Variants of a helical minibinder against the toxin RelE

The target was RelE, the toxin of a bacterial addiction module from Pseudomonadota. The site comprised its N-terminal strand, the two helices that follow, and the loop between those helices.

The target sequence, which may represent a single domain: MRVLFRPEARAELLDAQAWYEAQAVGLGLEFARAFDAALQSACRNPDGFAEVEEGCRRVVLRRFPYSLYDRVAGGTLWVLAVFHHRRPPSARQGRG

The starting binder, 91 residues long: GKSEEEARRIVERLMALGPLAFRRAFKRLARRFLRRHPDADPRIRRIAREAIEFIDGILDRGADDPWGIEQMYLLHRDLFRYIALRVALAE

All structures and changes in binding described here were computed, and none was measured in an experiment. In the starting complex, the binder's third helix lay along the target's second helix, from Leu29 to Gln40. Its fourth helix ran from the target's strand, past Leu13, Leu14 and Gln17, to Val25 in the loop. Each design was made from the best one so far, the baseline, and compared with it. Mutated residues always belong to the binder, and the residues they touched belong to the target.

The first design had leucine in place of Ile47 and alanine in place of Leu75. Ile47, on the third helix, had rested against Val25 and Gly26, while Leu75, on the fourth, had met Phe5, Arg10, Leu13 and Leu14. Together the mutations were predicted to improve binding, and this design became the baseline. Leu47 now lay against the target's Leu29, and Ala75 touched only Phe5. A smaller side chain at position 75 may have let the helix sit more comfortably, though this comparison could not separate the two mutations.

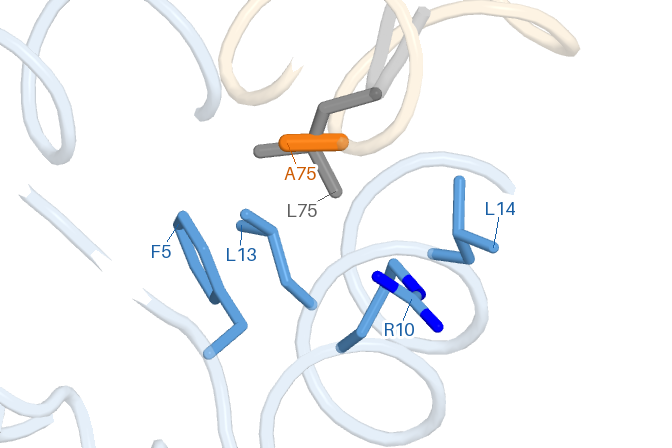
Alanine in place of Leu75 near the target's Phe5, Arg10, Leu13 and Leu14, with the old side chain gray, the new one orange and target residues blue. These views use one predicted model apiece and draw its polar contacts as dashes; the discussion ignores those that don't recur across predictions.

Next came glutamate in place of Trp67, a fourth-helix residue that in the baseline lay against Arg2 and Leu4 of the target's strand. The mutation was predicted to be helpful and joined Leu47 and Ala75 in the baseline. Glu67 kept the contact with Leu4 and formed a salt bridge with Arg2, whose positive charge probably suited a carboxylate better than an aromatic ring. Elsewhere, the binder's Gln71 gained a hydrogen bond to the backbone of the target's Phe5, and its Arg86 settled against Val25, while its Glu50 lost a backbone hydrogen bond with Arg33.

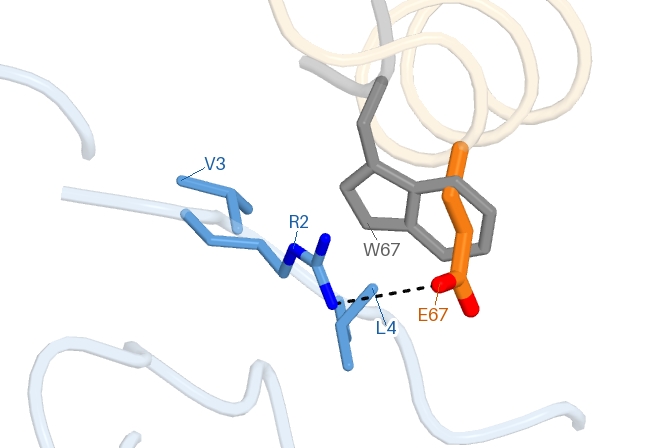
Glutamate in place of Trp67, with the target's Arg2, Val3 and Leu4.

Aspartate was then put in place of Leu79, which reached from the fourth helix to Gln17, Gly28 and Leu29. By the model, this design was far less likely to bind. It could not be placed reliably on the target, so its contacts were unknown. Leucine had spanned the two target helices, where a short, charged side chain would probably shed water with little in return.

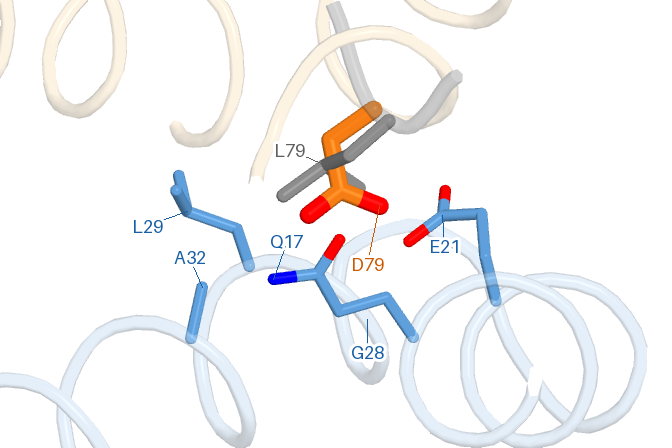
Aspartate in place of Leu79, overlaid on the baseline pose beside the target's Gln17, Glu21, Gly28, Leu29 and Ala32.

Another design carried isoleucine in place of Gly68, a fourth-helix residue with no consistent target contact. It scored below the baseline. Ile68 only grazed Val3, and the binder lost both Gln71's hydrogen bond to Phe5 and Arg86's contact with Val25. The added bulk may have nudged the helix away from the target's strand.

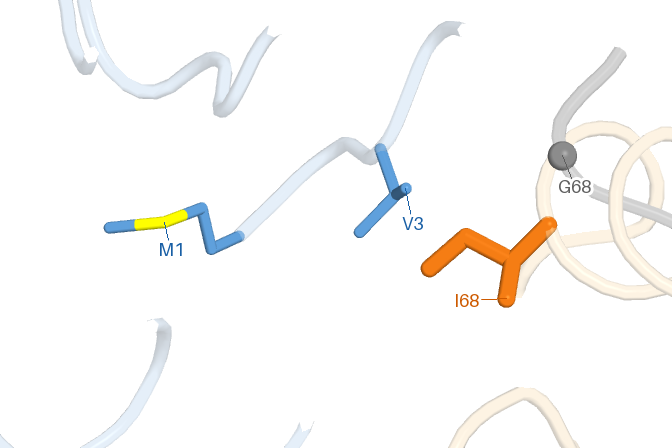
Isoleucine in place of Gly68, near the target's Met1 and Val3.

In the loop before the fourth helix, phenylalanine went in place of Asp65, which had formed a salt bridge with Arg2. This was predicted to destabilize the complex greatly. Phe65 merely brushed Met1, and the salt bridge was gone. The binder's Glu67 also came off Leu4, Gln71 lost its hydrogen bond, and Arg86 left Val25. The pairing of Asp65 with Arg2 probably helped hold this end of the binder in position.

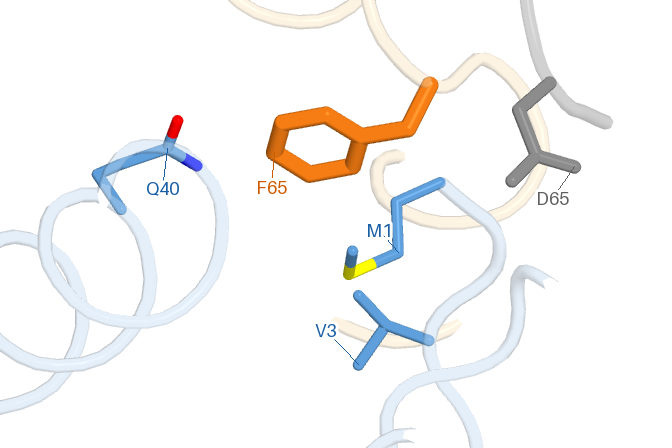
Phenylalanine in place of Asp65, with the earlier binder overlaid on the new pose and the target's Met1, Val3 and Gln40 drawn.

On the third helix, arginine was tried in place of Ile58, which had made only glancing contact with Asp36. The design scored far below the baseline. Arg58 lay against Asp36 and formed a salt bridge with it, but the binder's Arg61 lost its own bridge to that residue. The binder's Glu50 regained a backbone hydrogen bond with Arg33, and Arg86 lost Val25. The new ion pair seems only to have displaced an existing one, perhaps at the cost of hydrophobic packing within the binder.

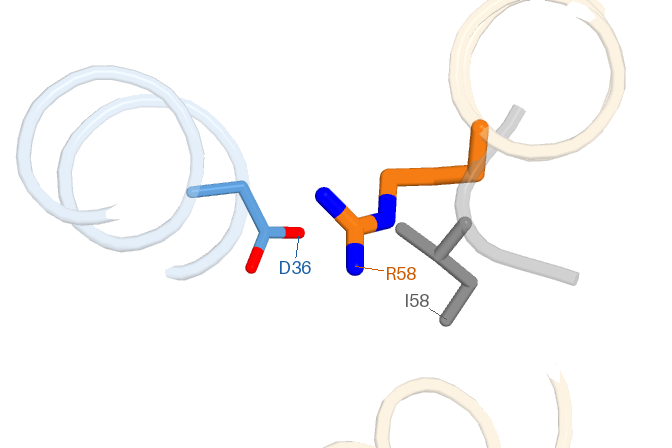
Arginine in place of Ile58, beside the target's Asp36.

The next mutation put valine in place of Phe54, whose ring extended from the third helix across Leu29, Ala32, Arg33 and Asp36. It was predicted to impair binding severely. Val54 reached only Arg33, the binder's Leu79 lost Gln17, and Arg86 lost Val25. New contacts appeared, including a salt bridge from the binder's Glu53 to Arg33 and a hydrogen bond from its His76 to Asp36, but they apparently could not replace the broad surface of the ring.

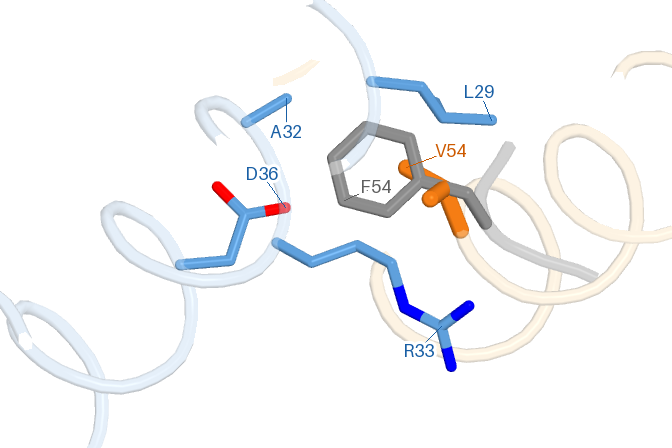
Valine in place of Phe54, facing the target's Leu29, Ala32, Arg33 and Asp36.

One design combined glutamate in place of Arg43 with isoleucine in place of Gln71. Arg43, on the third helix, had leaned on Val25, and Gln71, on the fourth, had touched Leu4 while hydrogen bonding to the backbone of Phe5. The pair was predicted to be very harmful, and no trustworthy arrangement of the complex emerged. An isoleucine side chain cannot make that hydrogen bond, and glutamate reversed the charge at position 43. Either or both could have been responsible.

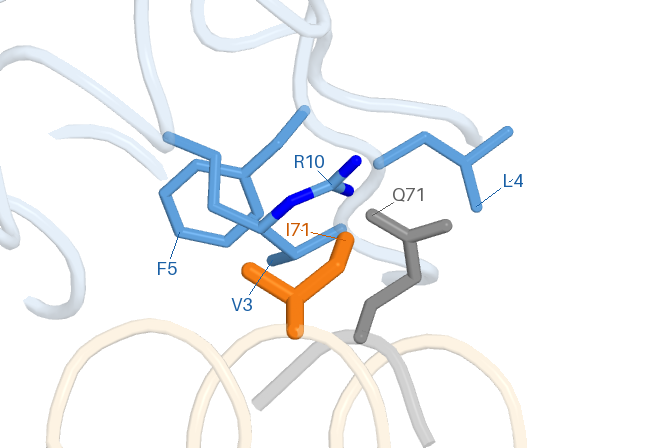
Isoleucine in place of Gln71, overlaid on the baseline pose with the target's Val3, Leu4, Phe5 and Arg10.

Position 58 was varied again, with glutamate in place of the isoleucine that had lightly touched Asp36. The model made this design much less likely to bind and left its placement uncertain. Repulsion from Asp36 was plausible, but since both charges fared badly here, the simpler inference was that the position needed a nonpolar residue.

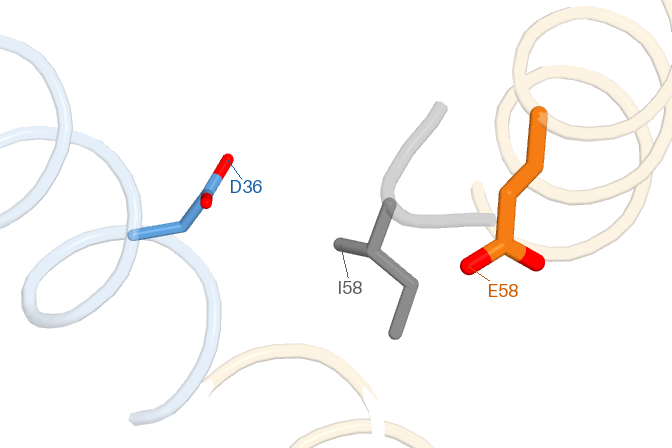
Glutamate in place of Ile58, overlaid on the baseline pose next to the target's Asp36.

Isoleucine then went in place of Glu50, the third-helix residue that formed a salt bridge with Arg33. A large loss of binding was predicted, with no dependable structure for the complex. Removing the arginine's charged partner was the likely cause.

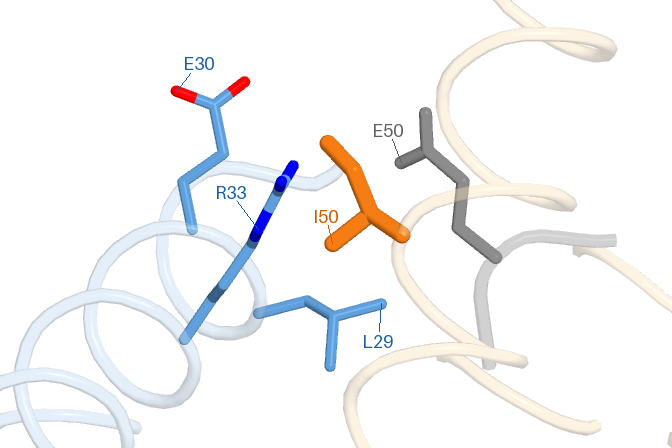
Isoleucine in place of Glu50, with the target's Leu29, Glu30 and Arg33.

The following design had aspartate in place of Glu67, which had paired with Arg2 and rested on Leu4. It was predicted to impair binding. Asp67 scarcely reached Arg2 and no longer met Leu4, while farther along the helix Leu79 lost the target's Gln17 and Arg86 lost Val25. Since the charge was unchanged, glutamate's extra methylene group probably supplied the necessary reach.

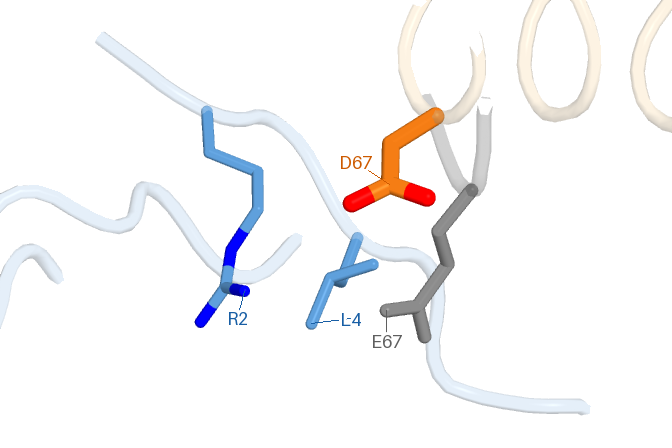
Aspartate in place of Glu67, near the target's Arg2 and Leu4.

Leucine was put back in place of Ala75, which had sat against Phe5. This design scored far below the baseline. Leu75 touched Phe5, Arg10 and Leu13, and the binder's Tyr82 gained a hydrogen bond to Glu21. However, the binder's Glu67 lost Leu4, Gln71 lost its bond to the Phe5 backbone, and Asp78 lost Leu14. Leucine seems to have acted as a wedge, making contacts of its own while holding its neighbours off the target. This comparison isolated position 75 and supported alanine there, leaving the contribution of Leu47 unknown.

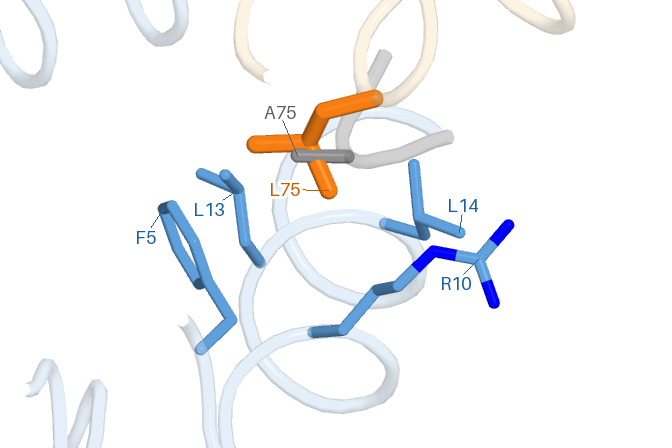
Leucine in place of Ala75, among the target's Phe5, Arg10, Leu13 and Leu14.

Glutamate in place of Arg61 was paired with alanine in place of Met72. From the third helix, Arg61 had formed a salt bridge with Asp36 and touched Gln40, and from the fourth, Met72 had nestled against Phe5 and Leu39. The combination was predicted to destabilize the complex strongly, and the model settled on no convincing binding mode. An acid facing Asp36 and the loss of methionine's nonpolar packing were both reasonable explanations, but their effects could not be told apart.

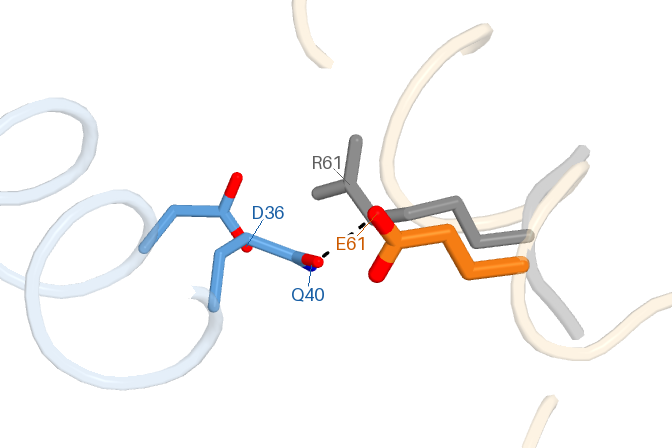
Glutamate in place of Arg61, with the target's Asp36 and Gln40.

Near the end of the fourth helix, isoleucine went in place of Arg86, which had a salt bridge with Glu21 and lay against Val25. The mutation was predicted to be harmless, with no clear gain, and the baseline kept arginine. Ile86 made only slight contact with Glu21. The arginine's interactions therefore seemed to contribute little, as is common for ion pairs at the edge of an interface. By the same reasoning, its loss of Val25 in other designs probably did not explain their outcomes.

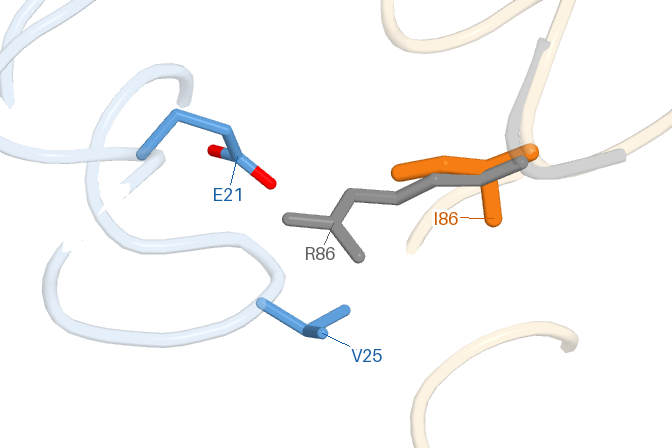
Isoleucine in place of Arg86, beside the target's Glu21 and Val25.

Lysine was tried in place of Leu74, a fourth-helix residue that just skimmed Arg10 and Leu14. The design scored about level with the baseline and was not carried forward. Lys74 made the same faint contacts, suggesting a peripheral position where a charge could stay in water.

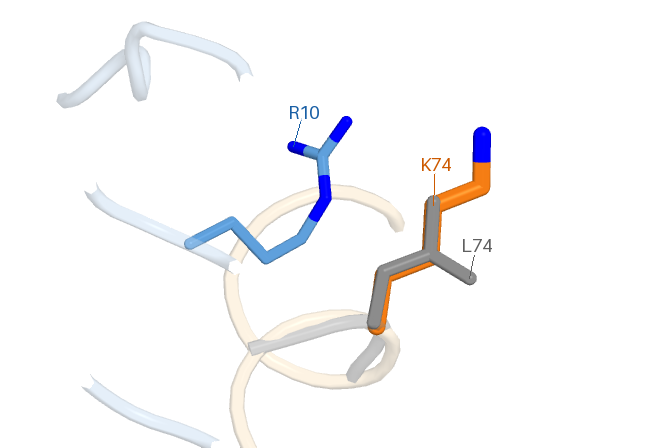
Lysine in place of Leu74, near the target's Arg10.

Another design placed arginine in place of Leu79, the residue lying against Gln17, Gly28 and Leu29. It was far less likely to bind, by the model, and its contacts could not be read with confidence. A long base had now fared badly where a short acid had too, pointing to a need for a nonpolar side chain between the target's helices.

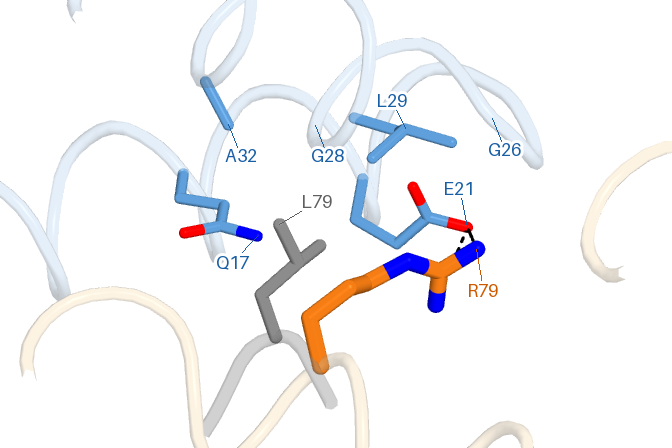
Arginine in place of Leu79, with the target's Gln17, Glu21, Gly26, Gly28, Leu29 and Ala32.

Threonine went in place of Tyr82 on the fourth helix. The tyrosine had hydrogen bonded to Glu21 in the starting complex but had no persistent target contact in the baseline. This mutation was predicted to stabilize the complex and was kept. Thr82 itself hardly touched Glu21, but the binder's Leu79 now reached that residue. Removing the bulky ring may have allowed a closer fit one helical turn away.

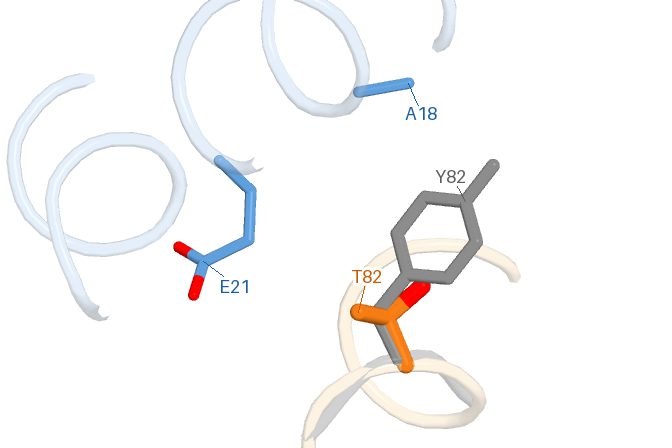
Threonine in place of Tyr82, near the target's Ala18 and Glu21.

That design, carrying Leu47, Glu67, Ala75 and Thr82, was the best of the series. It scored far above the starting binder, and its interface was predicted with confidence.

Its sequence: GKSEEEARRIVERLMALGPLAFRRAFKRLARRFLRRHPDADPRIRRLAREAIEFIDGILDRGADDPEGIEQMYLAHRDLFRTIALRVALAE

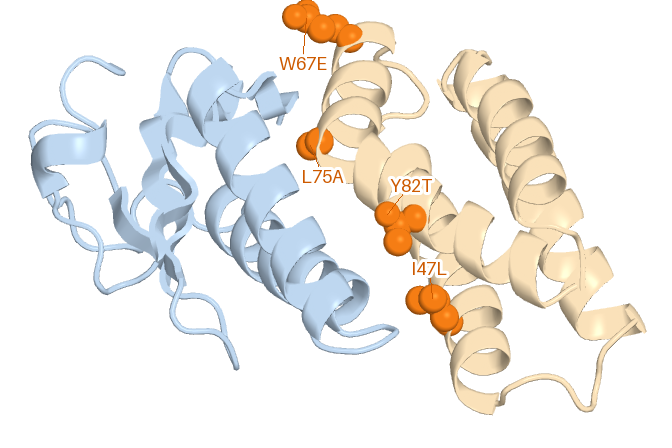
The whole final complex, with the target pale blue, the binder pale orange and the side chains that differ from the start as orange spheres.

Against this target, the predictions favored a nonpolar centre flanked by matched charges. At the centre, the binder offered a broad aromatic ring at position 54 to the target's second helix, leucine at 79 between the two helices, and a nonpolar residue at 58. Around them, an acid at 50 met the target's Arg33, while an acid at 65 and a glutamate at 67 met its Arg2. The binder's Arg43, Leu47, Arg61, Gln71 and Met72 also belonged to the favored interface, although each was mutated only alongside another residue.

The predictions also favored small side chains along the fourth helix, with glycine at 68, alanine at 75 and threonine at 82, whereas positions 74 and 86 tolerated the substitutions tried. They argued against charge of either sign at 58 or 79, shrinking the side chain at 54 or the acid at 67, removing the acids that faced the target's arginines, and adding bulk where the fourth helix crossed the target's strand.